# A nanobody against an ABM domain, mutation by mutation

The surface covered by this nanobody lay where helices met strands on its target, an ABM domain-containing protein from leotiomyceta. It offered both charged side chains and hydrophobic ones.

Target sequence: MASLHITWHFAPEHVPTFYEALRPLHEKLVQEKECLYFNVYDIMQQPGVVRLVEIWDCDMKWMAEVQSKKDYYAPFFEATKKISLQPQNIEFMKGVGEFRFMRL

Starting nanobody: DVQLVESGGGLVQAGGSLGLSCAASGTISSINLMGWYRQAPGKQREMVATSFFDGSTSYADSAKGRFTISRDNAKNTVYLQMNSLKPEDTAVYYCNYFDLGKYYGPPDYWGQGTQVTVSS

The two are predicted to dock like this:
Amino acid sequence: MASLHITWHFAPEHVPTFYEALRPLHEKLVQEKECLYFNVYDIMQQPGVVRLVEIWDCDMKWMAEVQSKKDYYAPFFEATKKISLQPQNIEFMKGVGEFRFMRL
Amino acid sequence: DVQLVESGGGLVQAGGSLGLSCAASGTISSINLMGWYRQAPGKQREMVATSFFDGSTSYADSAKGRFTISRDNAKNTVYLQMNSLKPEDTAVYYCNYFDLGKYYGPPDYWGQGTQVTVSS
């Protein structure tokens, strides 16, 4: 499984613009059968900081070779870079399977 | 930004061998994918071989057993050794670099391409 956090930093008044840019990307991503989890969070202690959490039924190499090559990311990137206070931060994470749980 | 410098293309007889090289410079991520793609006239660009930063590799079926990708992380350079070349391997070969730290970022970086021609 590939697990990642992506964090953006915006002026708080620009967070709605981020959500408008995210909506069409979200529509495409949830159609990918490899996408197991997608959720976005406002960071309550840091107004304007937004974090996306994704879990994929694939490895990081497949993410790099196949998923990252999808053309539907580009409009989102162009829209969000205009309002970003700093470059996005991405963390690829290895799940500790012993502790994994999800109630559906 | 990343710049890619390709070398090693040329004309070779069927059954022969050729080595390609691609050096990446600029802002290089420790987590990246580098590889070789090719485009024959009138065809779409296709993956040939890729090398992930951890040393794992992938090959197109058409390259498997004949081509070998390798990398030198200290030089940020990827190599493609092509053996048992066939006329259908004739194409422009492109180096590709992708920074996984920019997964939601700008598109890949591509080299200018190097022509490989395999005569019968």
């Amino acid at each position: 499984m590939a697990s990642l956090h992506i964090t953006w930093h915006f002026a708080p008044e620009h967070v709605p613009t981020f959500y408008e840019a995210l909506r069409p990307l979200h529509e495409k991503l949830v159609q990918e059968k490899e996408c197991l989890y997608f959720n976005v969070y406002d960071i309550m202690q840091q107004p304007g900081v937004v974090r996306l959490v994704e879990i994929w039924d694939c490895d990081m190499k497949w993410m790099a070779e196949v998923q990252s090559k999808k053309d539907y990311y580009a409009p989102f990137f162009e829209a969000t870079k205009k309002i970003s206070l700093q470059p996005q931060n991405i963390e690829f994470m290895k799940g500790v399977g012993e502790f994994r749980f999800m109630r559906l | 930004d990343v710049q890619l410098v390709e070398s090693g293309g040329g004309l070779v007889q069927a059954g022969g061998s050729l080595g390609l090289s691609c050096a990446a410079s600029g802002t290089i991520s420790s987590i990246n994918l580098m590889g070789w793609y090719r485009q024959a006239p009138g065809k779409q660009r296709e993956m040939v071989a890729t090398s992930f930063f951890d040393g794992s590799t992938s090959y197109a079926d058409s390259a498997k057993g004949r081509f070998t990708i390798s990398r030198d992380n200290a030089k940020n350079t990827v190599y493609l050794q092509m053996n048992s070349l066939k006329p259908e391997d004739t194409a422009v070969y492109y180096c590709n670099y992708f920074d996984l730290g920019k997964y939601y970022g700008p598109p890949d970086y591509w080299g200018q391409g190097t022509q490989v021609t395999v005569s019968s």

Nothing was tested at the bench: structures and effects on binding were all model predictions. Residues were numbered sequentially along each chain, without an antibody numbering scheme.

At the start, the binder's CDR1 and CDR2 lay along the target helix bearing K61, A64 and E65, while CDR3 reached toward the strands. Each step mutated the incumbent, the best binder so far, and was compared with it.

## 1. Position 33 in CDR1

We began with L33->N, which ranked worse. The leucine had rested against the target's A64 and E65, and the variant could not be placed reliably. A smaller, polar amide was probably a poor cover for the alanine's methyl group.

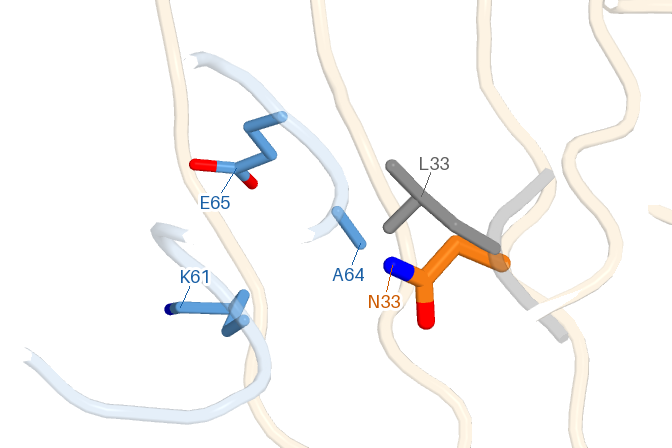
L33->N laid onto the earlier pose near target K61, A64 and E65, with the old side chain gray, the new one orange and target residues blue. Only one of the repeated predictions is pictured each time, with dashes for its possible hydrogen bonds; a bond that most other predictions lack is treated as absent in the text.

## 2. Positions 52 and 103

F52->G with Y103->F gave a predicted loss. In CDR2, F52 had leaned on target M60 and K61. In CDR3, Y103 had touched target M63, S68, Y73 and I90, hydrogen bonding to Y73. The pose became uncertain, and either the missing ring or the missing hydroxyl could have been responsible.

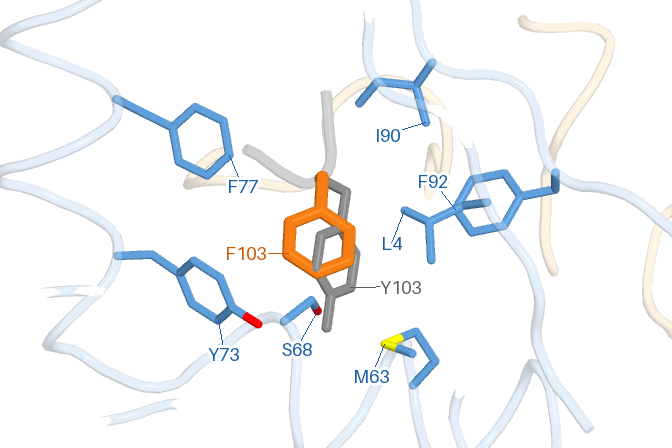
Y103->F with target M63, S68, Y73 and I90.

## 3. Position 100 in CDR3

L100->D made the binder far less likely to bind, by the model. The leucine had sat against target A64 and F92, and no dependable pose emerged with aspartate. Burying a carboxylate between nonpolar side chains would be expected to be costly.

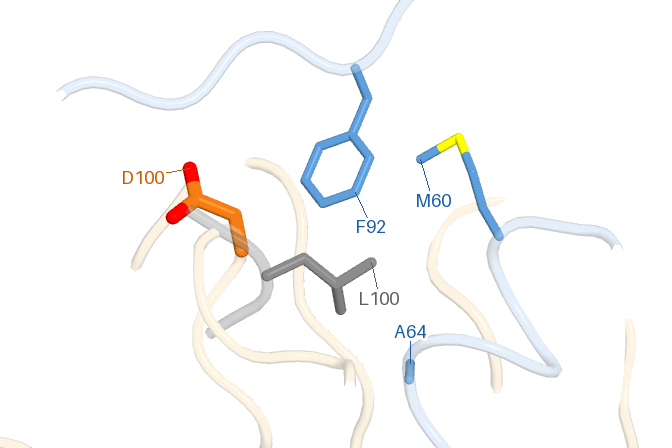
L100->D laid onto the earlier pose beside target M60, A64 and F92.

## 4. Position 100 again

L100->G ranked worse and also left the placement unsettled. Glycine brought no charge, but had nothing with which to cover target A64 and F92. The two substitutions suggested that hydrophobic bulk helped here, and that a charge hurt more than a gap.

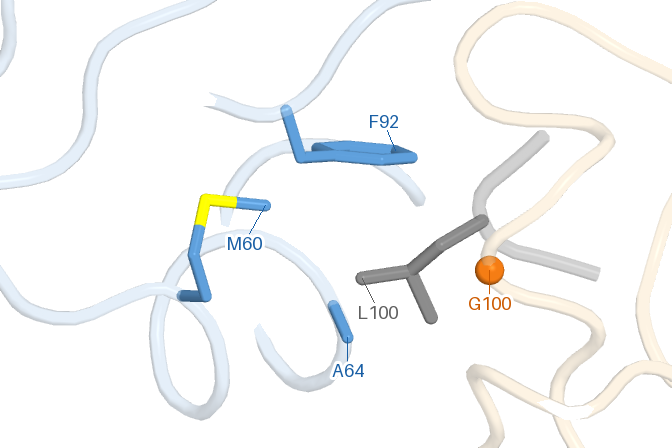
L100->G beside target M60, A64 and F92.

## 5. Positions 105 and 106

For G105->V with P106->V, the model predicted a loss. G105 had only grazed target F77 and Q88, while P106 lay against F77. No trustworthy complex came back. Glycine and proline both shape backbone turns, so the valines may have distorted CDR3.

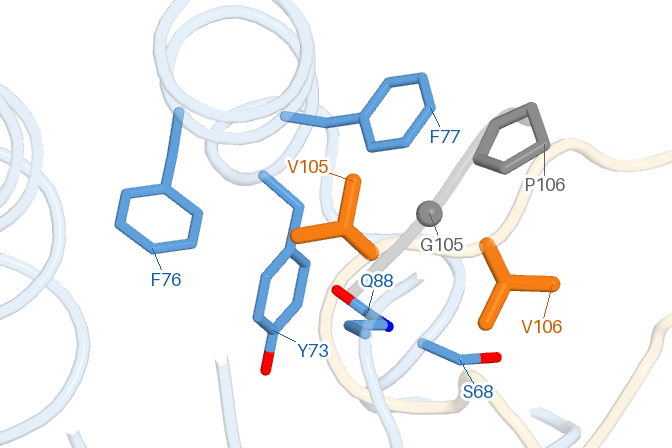
G105->V and P106->V laid onto the earlier pose near target F76, F77 and Q88.

## 6. Positions 98 and 104

F98->N and Y104->I together ranked worse. In CDR3, F98 had rested on target S68. Y104 had filled a pocket lined by target I6, W8, L25, L52, Y73 and F76, with a hydrogen bond to E54. Isoleucine could offer neither that reach nor that bond, a plausible reason for the uncertain pose, though the asparagine may have contributed.

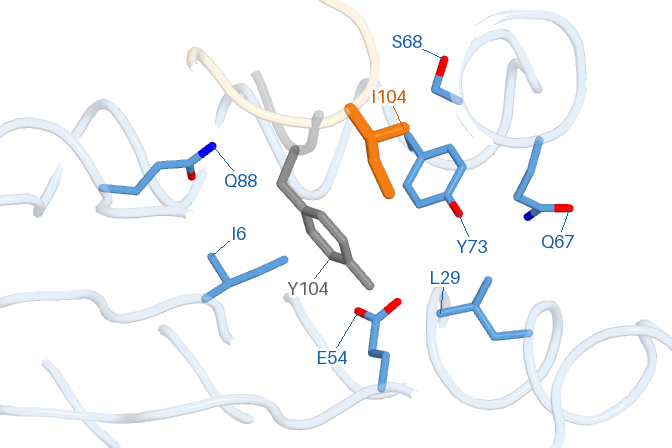
Y104->I with target I6, E54, S68 and Y73.

## 7. Positions 31 and 102

I31->W with K102->N produced a predicted gain, and the pair entered the incumbent. Neither side chain at CDR1 position 31 held a steady contact, and N102 in CDR3 merely brushed target Q88 and I90, as the lysine had.

The differences appeared elsewhere. Binder Y37 met target K69 and hydrogen bonded to the backbone of E65, while binder L100 traded target F92 for M60. The mutated residues' own contacts did not explain the gain.

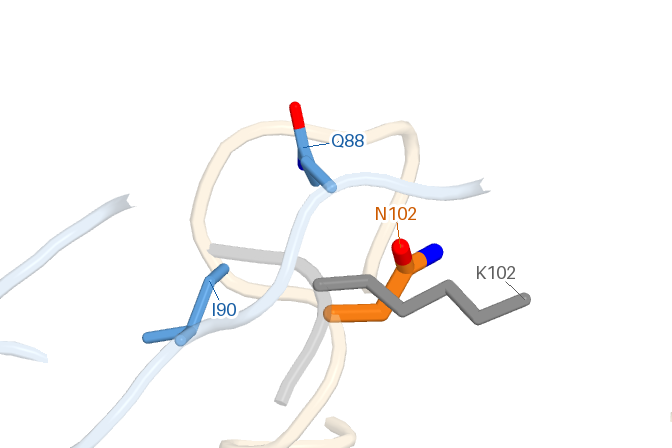
K102->N beside target Q88 and I90.

## 8. Position 98 in CDR3

F98->R brought a large predicted loss. The ring had been lying on target A64 and S68, and with arginine the model settled on no clear pose. In this incumbent, giving up that packing for a positive charge near target K69 may have been hard to accommodate.

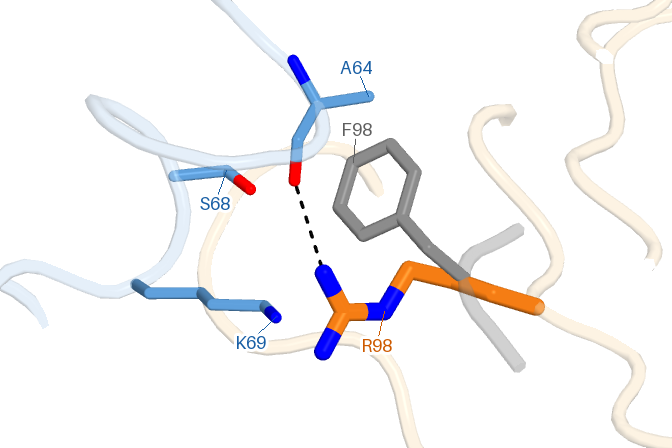
F98->R near target A64, S68 and K69.

## 9. Positions 101 and 103

With G101->D and Y103->H in CDR3, binding was less likely, by the model. Like the glycine, D101 hardly engaged the target. H103 still touched target S68 and Y73 and hydrogen bonded to S68, but lost tyrosine's bond to Y73 and its packing on M63, I90 and F92.

Binder W31 and L100 picked up target F92, while binder Y37 let go. The smaller, more polar ring may have covered this patch poorly, but it was not tested alone.

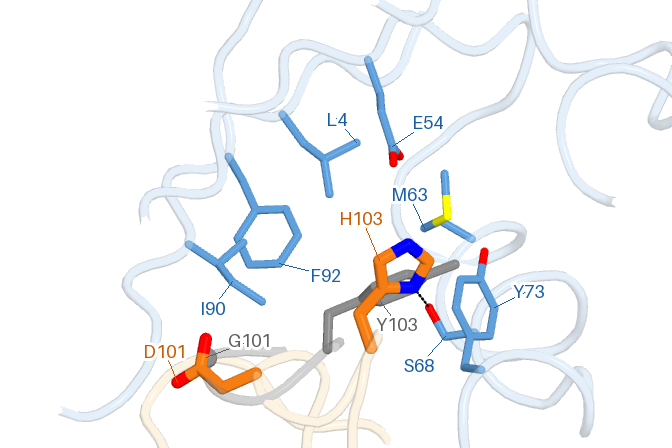
Y103->H and G101->D with target M63, S68, Y73, I90 and F92.

## 10. Positions 58 and 98

S58->F plus F98->Y ranked far worse. In CDR2, S58 had hydrogen bonded to target K61 and E65, which a bulky phenyl ring could not do. Tyrosine added a hydroxyl to the ring that had lain on target A64 and S68. With no reliable pose, the serine's removal was only a suspect.

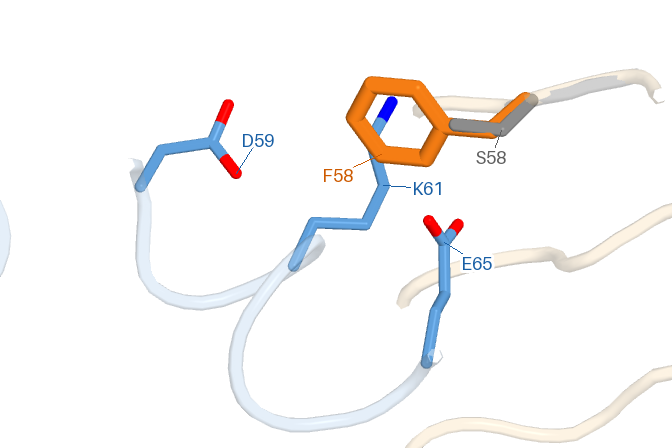
S58->F laid onto the earlier pose near target D59, K61 and E65.

## 11. Position 52 in CDR2

The model predicted a loss for F52->L. Phenylalanine had lain against target M60 and K61, whereas leucine found no lasting contact. Binder Y37 also left target E65 and K69, and binder Y104 left target W8. In this pose, the ring apparently helped to seat the wider interface.

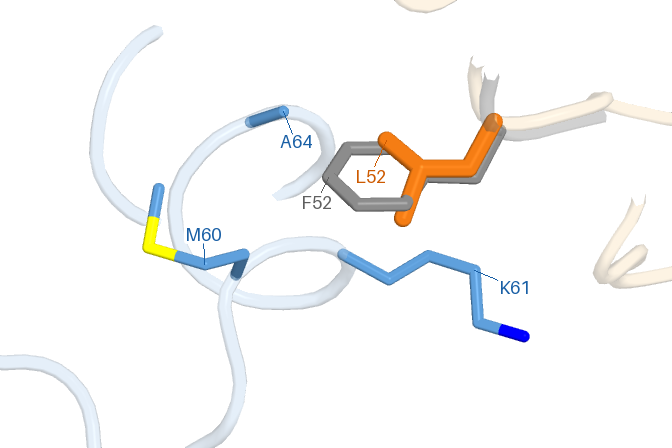
F52->L near target M60, K61 and A64.

## 12. Positions 98 and 104 again

F98->R with Y104->F ranked better, and both were carried forward. The pose shifted. R98 hydrogen bonded to the side chain and backbone of target S68 and lay along K69. F104, lacking the hydroxyl that had bonded to target E54, sat outside the old pocket, against L4, M63, S68, Y73 and F92.

Binder W31 and L100 gained target F92, binder F52 now rested on target A64, and binder Y37 disengaged. The same arginine had fared badly alone, so its value seemed to depend on F104 and the new pose. Y104->F was never tried by itself.

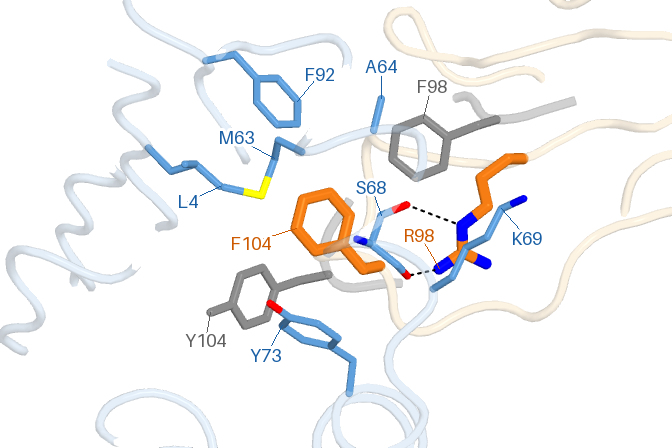
Y104->F and F98->R with target L4, M63, S68, K69, Y73 and F92.

## 13. Position 52 again

F52->V was more likely to bind, by the model, and became the incumbent. Valine kept the ring's contact with target A64. Its neighbor, binder F53, gained target F92, while binder F104 lost target L4.

Leucine had been tried when position 52 faced target M60 and K61. After the shift, a compact side chain apparently sufficed, and perhaps let F53 settle closer.

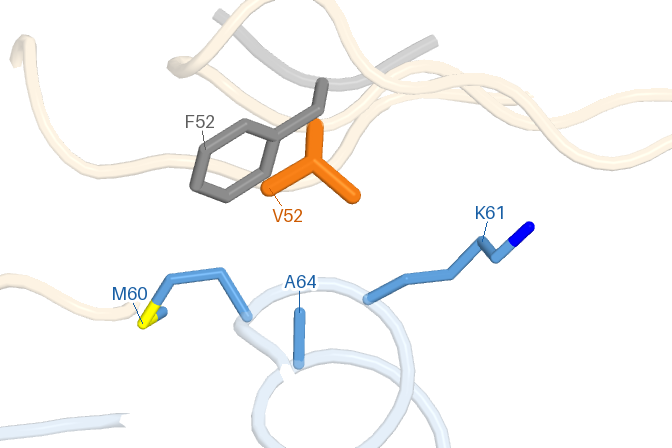
F52->V near target M60, K61 and A64.

## 14. Positions 53 and 98

A large predicted loss followed F53->L with R98->Q. In CDR2, F53 had spanned target M60 and F92. R98 had bonded to the backbone of target S68, despite lying near the like charge of K69. Glutamine removed that charge, yet the variant had no convincing pose. Shorter side chains may have fallen short at either site.

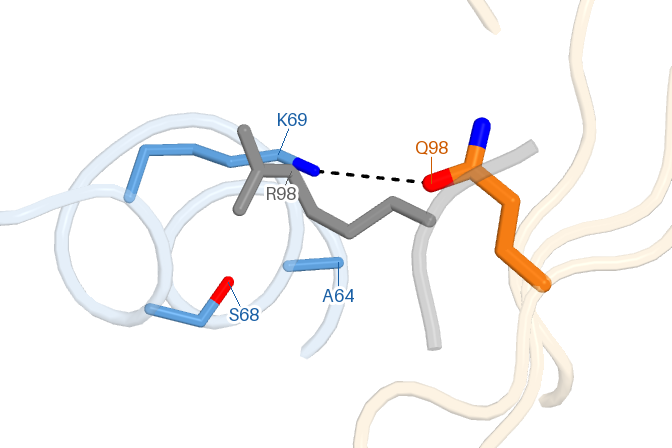
R98->Q near target A64, S68 and K69.

## 15. Positions 98 and 104 in CDR3

R98->H with F104->M ranked worse. Histidine still touched target S68 and K69, with a hydrogen bond to the serine's side chain in place of its backbone. Methionine met the same target residues as phenylalanine: M63, S68, Y73 and F92. Such similar contacts explained little, although a flexible chain may have fitted less snugly than a ring.

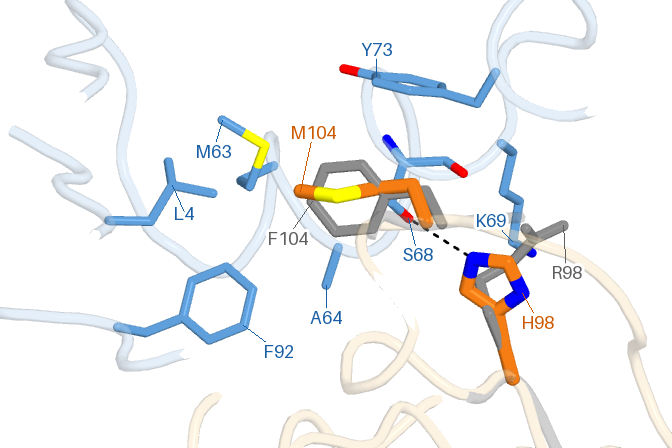
F104->M and R98->H with target M63, S68, K69, Y73 and F92.

## 16. Position 103 in CDR3

Y103->T was far less likely to bind, by the model. In the incumbent, Y103 occupied the pocket once held by Y104, touching target L4, I6, W8, L25, L52, Y73 and F76 and hydrogen bonding to E54. Threonine only skimmed target F77, Q88 and I90.

Binder G101 and N102 made new backbone hydrogen bonds, but binder W31 lost its bond to target I90, and binder L33 left target A64. This single mutation was the clearest evidence that the pocket needed a long anchor.

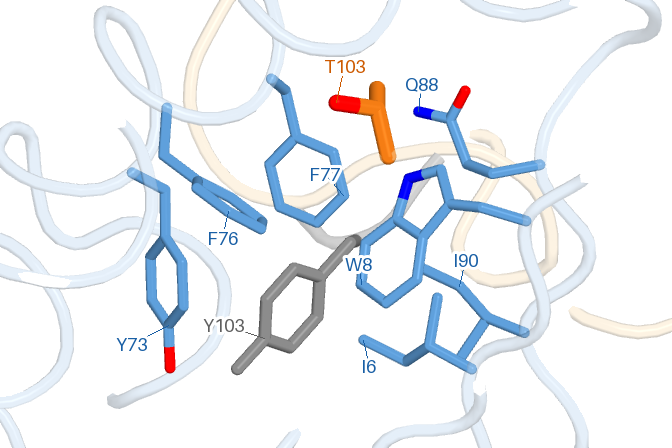
Y103->T with target I6, W8, Y73, F76 and F77.

## 17. Positions 58 and 104

S58->G with F104->D gave a large predicted loss. Glycine removed the hydroxyl that had bonded to target E65, and aspartate put a charge where a ring had met target M63, Y73 and F92. Either could have been why the model failed to place the binder with confidence.

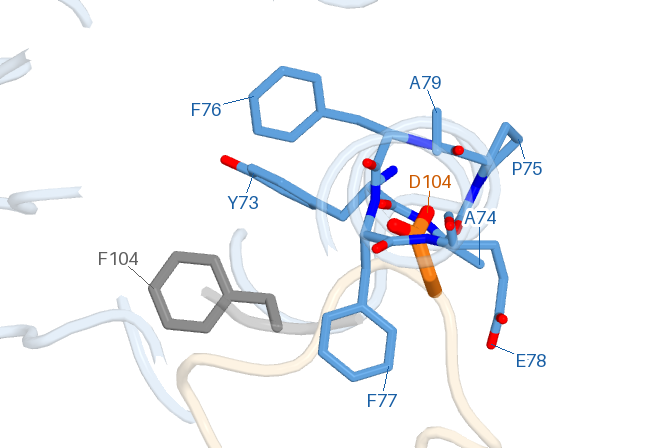
F104->D laid onto the earlier pose near target Y73, F76 and F77.

## 18. Positions 98 and 103

R98->Y with Y103->Q ranked far worse. Y98 touched target K69 but lacked arginine's bond to S68. Q103 lay outside the pocket, against target Q88 and hydrogen bonded to T80 and S84. Binder F104 left target M63 and bonded through its backbone to K81. As with threonine, new polar contacts seemed a poor exchange for the buried ring, though Y98 may have shared the blame.

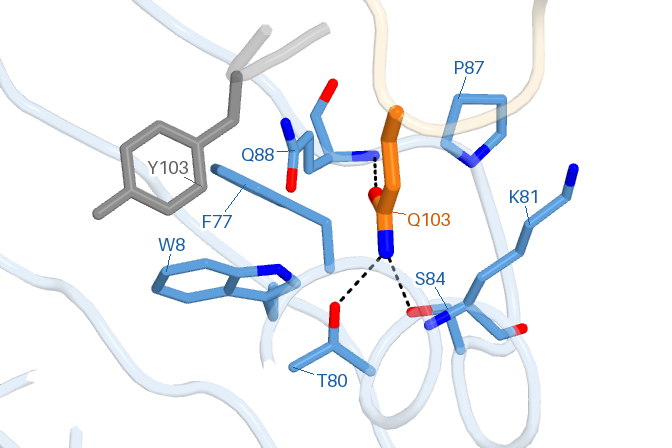
Y103->Q, with the old binder laid onto the new pose, near target W8, T80, S84 and Q88.

## What the predictions favored

The best design came from step 13 and carried I31->W, F52->V, F98->R, K102->N and Y104->F. It ranked far better than the start, with a confidently predicted interface.

Final nanobody: DVQLVESGGGLVQAGGSLGLSCAASGTISSWNLMGWYRQAPGKQREMVATSVFDGSTSYADSAKGRFTISRDNAKNTVYLQMNSLKPEDTAVYYCNYRDLGNYFGPPDYWGQGTQVTVSS

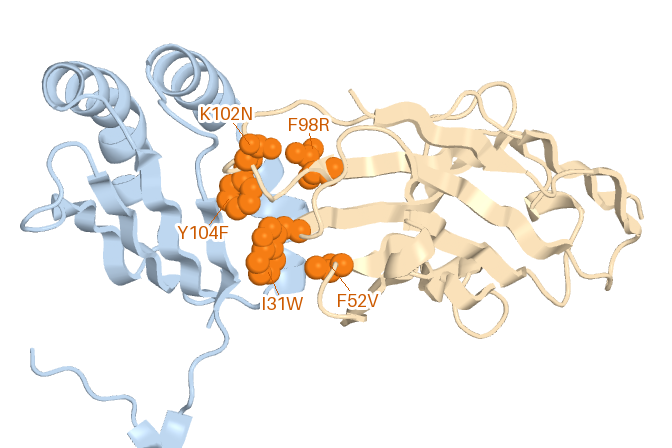
The whole final complex, with the target pale blue, the binder pale orange and side chains that differ from the start as orange spheres.

Above all, the predictions favored a tyrosine in the target pocket around I6, W8, L25 and F76, with its hydroxyl reaching E54. Binder position 104 supplied it at first, and position 103 in the end. Beside it they favored a second ring, binder F104, against target M63, Y73 and F92. Binder W31, F53 and L100 also gathered around target F92, while binder L33, V52 and L100 gave nonpolar cover to target A64.

The polar edge was served by small hydroxyl side chains, binder T50 and S58, bonding to target E65, and by binder N102 bonding to target Q88. Binder R98 reached target S68, but arginine was favored only alongside F104, in the shifted pose.

The predictions argued against a short or polar replacement for the pocket tyrosine, against aspartate or glycine at binder position 100, and against asparagine at 33. Less directly, since these came in pairs, they discouraged a charge at 104, the removal of S58 and changes to G105 and P106.